User: The target is a bacterial Archease domain-containing protein: MTHDTYKYRFDESVPAQELEDTFMLAMLAVESLHGRSRVRMESRFNLDKARRTCVIDASTDVGSDLARIFTGFATKEYGERSVLIERSQPSGCACASKHRVAPAAEAGVAV

The binder is a nanobody that starts as: QVQLVESGGGLVQAGGSLRLSCAASRRNDSINAMAWFRQAPGKEREFVAKIYWRYNLTTYGDSVKGRFTISRDNAEYLVYLQMDSLKPEDTAVYYCAASNSYLGTFRPGTYQYWGQGTQVTVSS

Structure prediction before any mutation:
């Protein structure tokens, strides 16, 4: 079974600090919902501010909430045209695309 | 009350390296970010690097990006600053700081806990 992920690419006009603050605001919101211990243990993501990319593992409730909240914050803050969002879902899910190969997409540090 | 203690400062020739350490006196679950700032004579404190403790998420000031690396110990609140390719312009007192905040952590004013500072001198 492959994982469910959200992949983000941000326009160069989005400042790296604003991107970081938006992501951390989403993280704080998720911690408020699930507790700091669970979020630390279950969240998996890579935020590359230099490349303006983000990958969030949405395979858990924590990861799914993080991705949904971050998406909402980012699109409201920067506008939908400033971010490209791509979701990969597990094979065999009714939501999954047959055109995707969904390997583990991991490029960074998990705590 | 958290106390921060820096170590590892000293005199080094340009092109050299130093590693600074910062130790917290006690665990504090409220700390979300730890950072290094520096202050050269006659200048304001300058952001150098920061790390969000729980997520190992790091950010660097433009003047040190690619040369400095911030990292943390997996144990308590212990933070390192590896400084490579040092330049005379890096000469300053380096301060370790810690914050309970997630946001605005580029600014010194968001940091509640500060060390006494350690001198780094880079000779030409």

Where do they meet?

Reply: At a mostly helical site. The target offers hydrophobic side chains such as M24, M27, L28, V39 and F45, acidic E20, D21 and E31, and basic R36 and R40. Numbering runs sequentially along each chain, with no antibody scheme. All structures and binding outcomes here are computed, not measured.

User: Binder Y55, in CDR2, rests against target M27, V39 and F45 and hydrogen-bonds to E31. How does Y55W change predicted binding?

Reply: It erodes it sharply, leaving no reliable pose. Tryptophan is probably too bulky here, and it lacks tyrosine's hydroxyl.

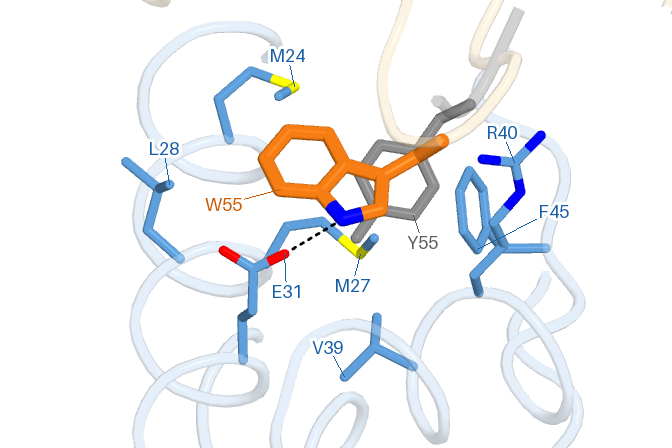
Y55W near target M27, E31, V39 and F45, with the old side chain gray, the new one orange and target residues blue. These views use one predicted model apiece and draw its polar contacts as dashes; the description keeps to bonds found in a majority of the models.

User: In CDR2, T59 hydrogen-bonds to target E20, while T58 has no lasting contact. Is T58Q+T59N an upgrade or a downgrade?

Reply: A predicted downgrade, with an uncertain pose. Disturbing the E20 bond may be responsible, though either mutation could contribute.

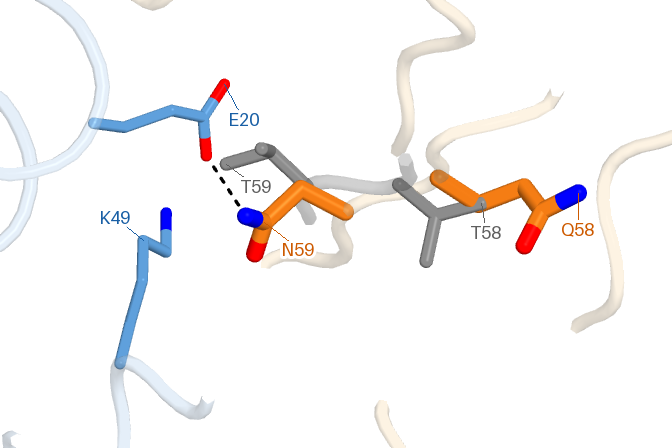
T58Q+T59N with target E20 and K49.

User: Back at Y55, with its hydrophobic neighbours and its bond to target E31, would Y55Q make binding worse or better?

Reply: Far worse in the prediction, and no pose is convincing. Glutamine can hydrogen-bond but has no ring. Since tryptophan also fails, the site seems to need tyrosine's particular shape and polar tip.

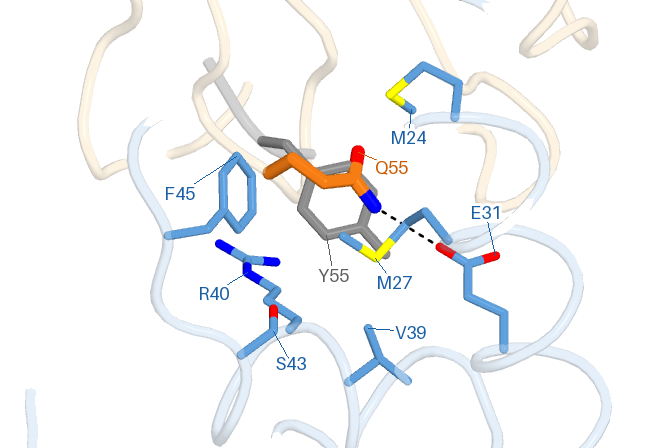
Y55Q with target M27, E31, V39 and F45.

User: L57 in CDR2 only grazes target M24 and L47. What does L57G do?

Reply: Predicted binding falls steeply, and the binder's placement becomes unclear. Such light contacts hardly explain that; glycine may also loosen the loop.

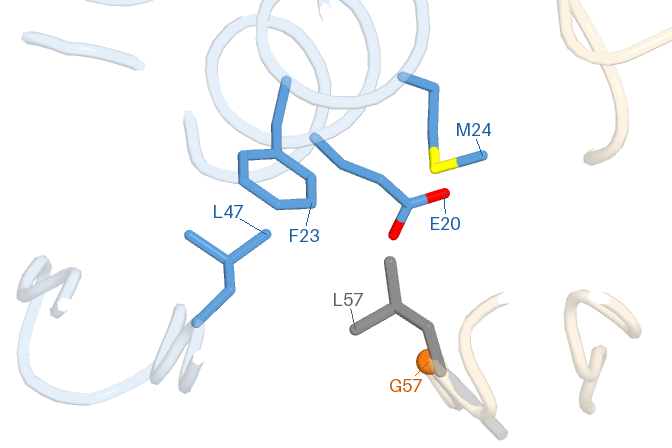
L57G laid onto the earlier design's pose, with target F23, M24 and L47.

User: W53, also in CDR2, has no consistent target contact. Is W53I a step up or down?

Reply: A predicted step up, so this variant becomes the baseline, the design that further mutations build on. I53 has no steady contact either, but binder E76 gains a salt bridge to target R40. The smaller side chain may help indirectly by letting the binder settle differently.

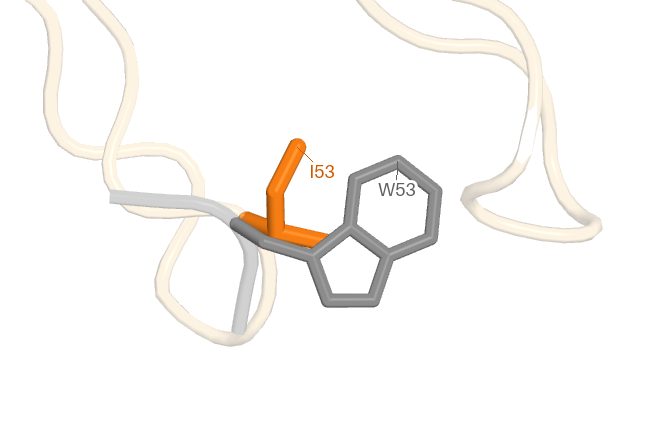
W53I, with no target residue near enough to draw.

User: Y52 in CDR2 lies against target E20 and M24. Y102 in CDR3 meets target M24 and L28 and hydrogen-bonds to E31. Would Y52F+Y102P help or hurt?

Reply: It is predicted to hurt badly, with no dependable pose. Proline removes the ring and hydroxyl at 102 and constrains the backbone, a plausible cause, but Y52F's share cannot be separated.

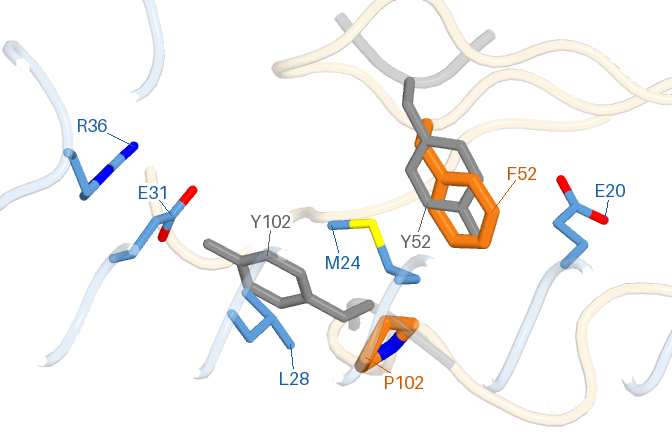
Y52F+Y102P with target E20, M24, L28 and E31.

User: R54 in CDR2 forms a salt bridge with target E31, leans on R40 and sits near the similarly charged R36. How does R54Y affect binding?

Reply: It boosts predicted binding and joins the baseline. Y54 lies against target R40, and binder Y55 gains contact with target M24, although the salt bridges from binder positions 54 and 76 disappear. A neutral ring probably suits these target arginines better than another positive charge.

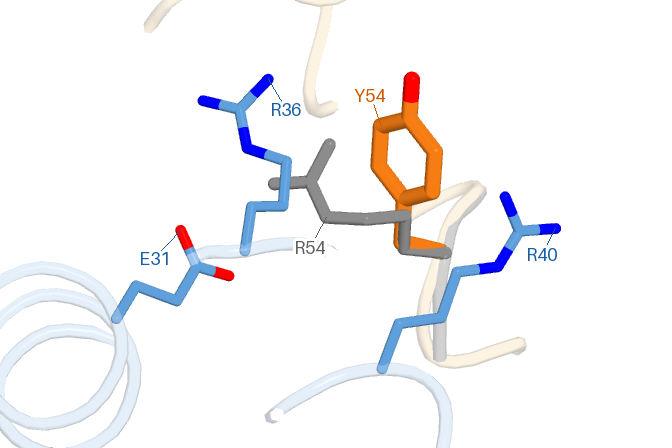
R54Y with target E31, R36 and R40.

User: G109 in CDR3 makes no steady contact. Is G109E an upgrade or a downgrade?

Reply: Neither; the prediction is a sideways move, and the baseline keeps glycine. The glutamate finds no partner on the target, which likely explains why it matters so little.

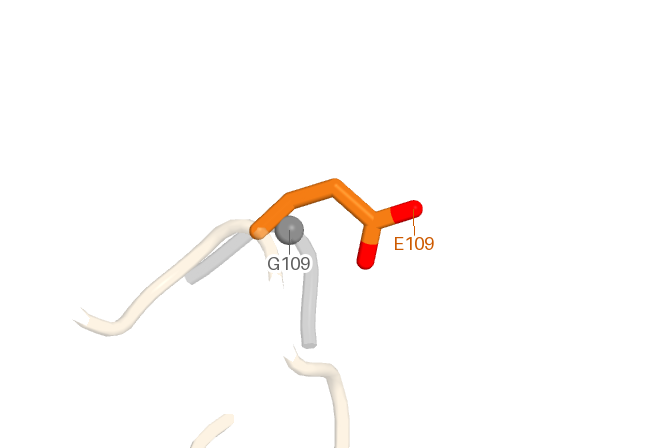
G109E, with no target residue within drawing range.

User: In CDR3, L103 touches target D21, M24 and L25, and F106 touches Q17 and E20. Would L103E+F106L bind worse or better?

Reply: Better, as modelled, and both mutations are carried forward. E103 contacts target D21 and L25, L106 retains Q17, and the backbone of binder D29 gains a hydrogen bond to target R40. That bond may help, but E103 puts a negative charge beside acidic D21, so the local contacts do not readily explain the gain. Neither mutation can be credited alone.

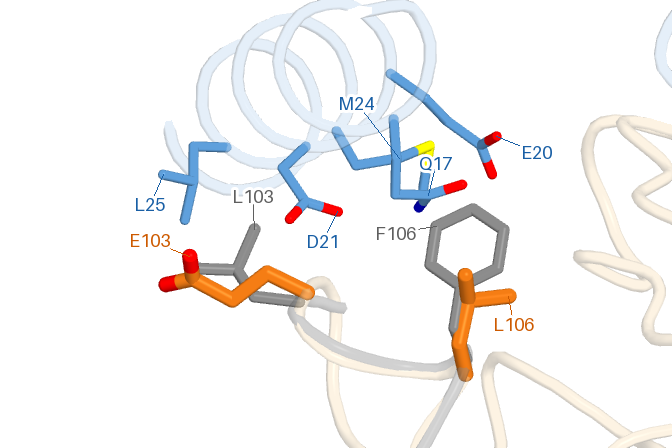
L103E+F106L with target Q17, E20, D21, M24 and L25.

User: Binder Y52 still rests on target E20 and M24. What does Y52R do to binding?

Reply: It greatly weakens predicted binding. R52 keeps those contacts and adds salt bridges to target E20 and D21. However, binder D29 loses its bond to target R40, Y55 loses contact with R40, and Y102 no longer presses against target E31. Accommodating arginine may shift the wider interface, costing more than the charge pairing earns.

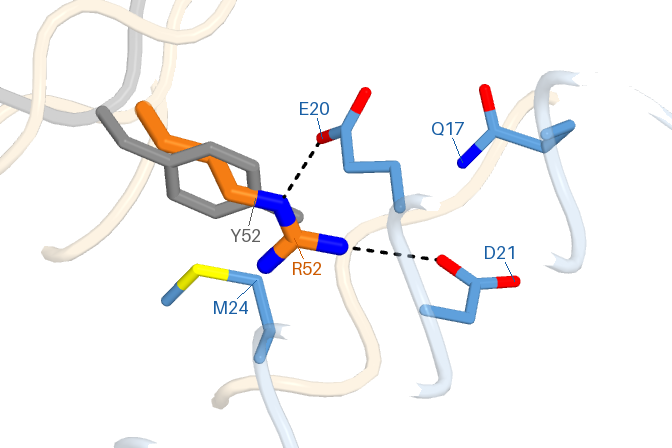
Y52R with target Q17, E20, D21 and M24.

User: In CDR1, S30 hydrogen-bonds to target R36, and I31 brushes R40. Is S30Y+I31W a gain or a loss?

Reply: A large predicted loss. Y30 only skims R36, W31 has no stable contact, and binder D29 loses its bond to R40. Binder E103 also moves away from the charge of target D21. The large rings probably disturb how CDR1 meets the arginines.

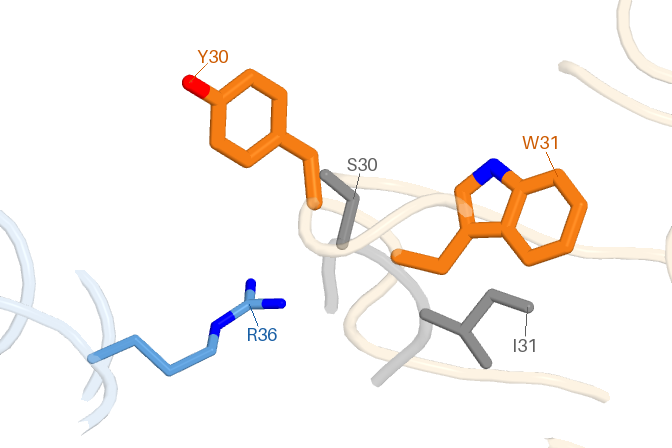
S30Y+I31W with target R36.

User: Y52 contacts target E20 and M24, while G104 in CDR3 just reaches target D21. Would Y52V+G104F make things worse or better?

Reply: Much worse, by prediction, with no trustworthy pose. Valine may cover M24 poorly, or phenylalanine may not fit where glycine sits; this variant cannot distinguish the two.

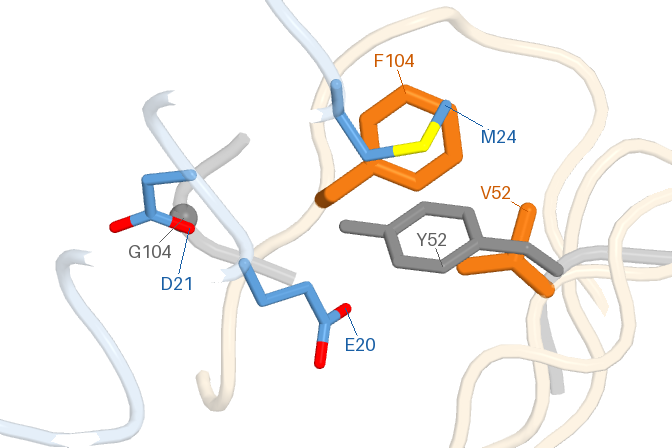
Y52V+G104F with target E20, D21 and M24.

User: Binder Y54 lies against target R40. How does the reversal Y54R change binding?

Reply: It severely erodes predicted binding, and no clear pose emerges. This agrees with R54Y: positive charge seems unwelcome beside target R36 and R40, even with E31 nearby.

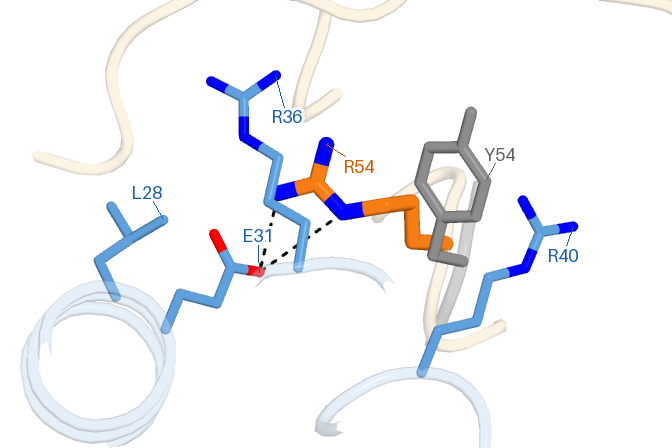
Y54R with target E31, R36 and R40.

User: N56 in CDR2 has no persistent target contact. Is N56G an upgrade or a downgrade?

Reply: A predicted upgrade, and it enters the baseline. G56 has no persistent contact either, so contacts do not explain it. Glycine may allow a backbone turn that better positions its neighbours Y55 and L57.

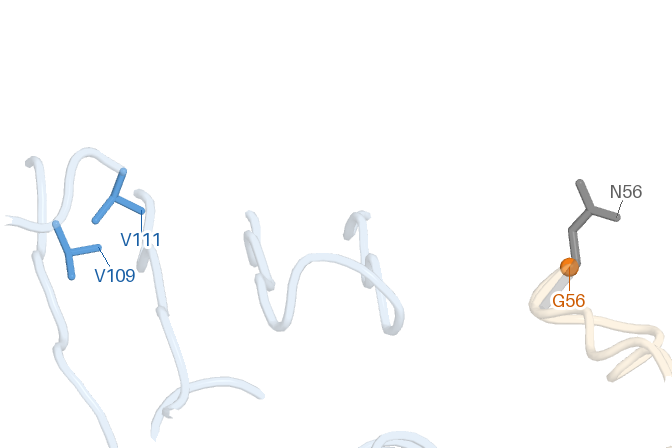
N56G with target V109 and V111.

User: K50 in CDR2 forms a salt bridge with target E20. Would K50N weaken binding or strengthen it?

Reply: It is expected to weaken it greatly. N50 makes no steady contact, and binder S30 loses its hydrogen bond to target R36. Short, neutral asparagine cannot replace what appears to be an anchoring charge pair.

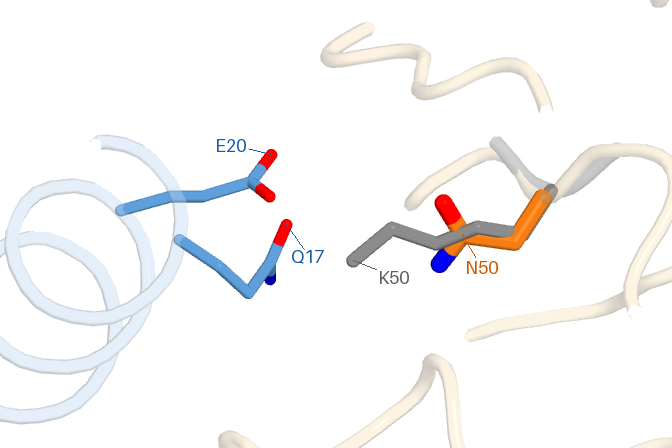
K50N with target Q17 and E20.

User: In CDR1, the D29 backbone hydrogen-bonds to target R36 and R40, and S30 bonds to R36. What is the effect of D29Y+S30N?

Reply: Computed binding drops sharply. Y29 keeps the backbone bond to R36 but not to R40, and N30 only brushes R36. Binder N32 gains a bond to R36, Y55 gains contact with target E31, and E103 moves away from the charge of target D21, yet these do not compensate. The original pair probably holds CDR1 in a better shape for the arginines.

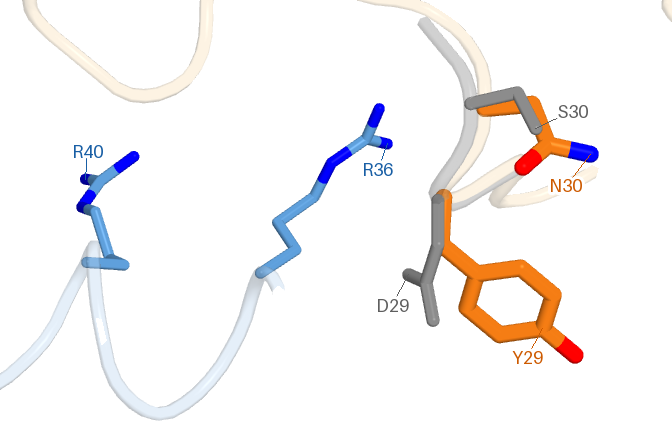
D29Y+S30N with target R36 and R40.

User: N32 in CDR1 lightly touches target M24, and E103 in CDR3 lies against target D21 and L25. Is N32Y+E103D a step up or down?

Reply: A long step down in the prediction. Y32 hydrogen-bonds to target R36, but binder S30 loses its own bond there, and Y102 loses its close fit against target E31. The shorter D103 merely grazes D21. Crowding in CDR1, lost reach in CDR3 or both could be responsible.

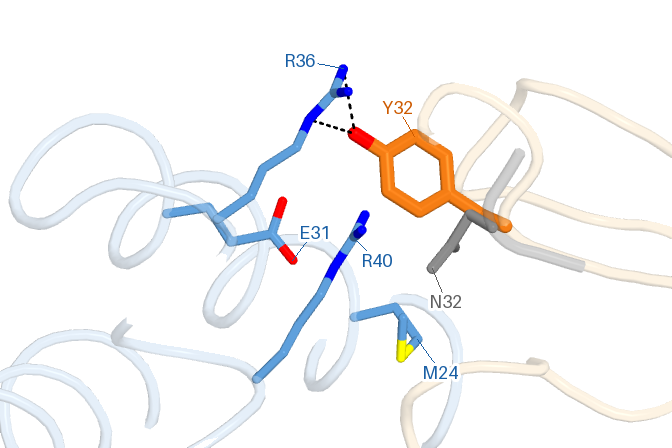
N32Y with target M24, E31, R36 and R40.

User: Which design comes out best overall?

Reply: The one carrying W53I+R54Y+N56G+L103E+F106L, which has a confidently modelled interface and is predicted to bind far better than the start.

Its sequence is: QVQLVESGGGLVQAGGSLRLSCAASRRNDSINAMAWFRQAPGKEREFVAKIYIYYGLTTYGDSVKGRFTISRDNAEYLVYLQMDSLKPEDTAVYYCAASNSYEGTLRPGTYQYWGQGTQVTVSS

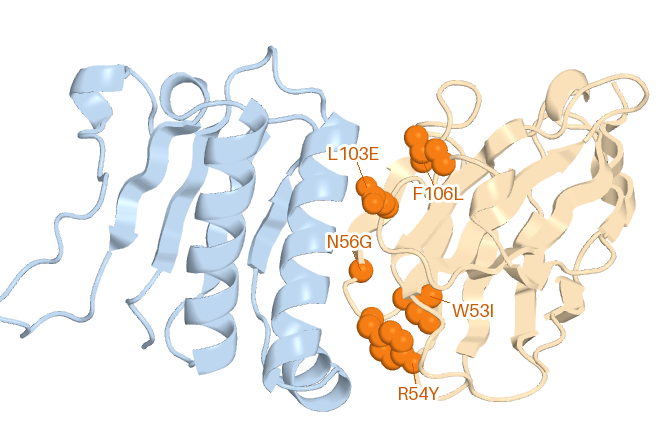
The whole final complex, with the target pale blue, the binder pale orange and side chains that differ from the start as orange spheres.

User: What does this target want from a binder?

Reply: The predictions favor tyrosines at binder positions 52, 55 and 102, covering the hydrophobic surface around target M24, with Y55 and Y102 also hydrogen-bonding to E31. Beside them, a leucine at 57 fits against target F23, F45 and L47.

Around that core, they favor a positive lysine at 50 and a hydrogen-bonding threonine at 59 for target E20, with T59 and the T58 backbone also engaging target K49. Target R36 and R40 are best met by small, polar D29 and S30 and a neutral ring at 54. Isoleucine at 53 and glycine at 56 seem to help indirectly, while E103 and L106 are supported only as a pair.

The predictions argue against positive charge at 54, bulky rings in CDR1, and replacing K50, L57 or the core tyrosines. They also caution against judging a mutation by a new salt bridge or hydrogen bond when established contacts are lost elsewhere.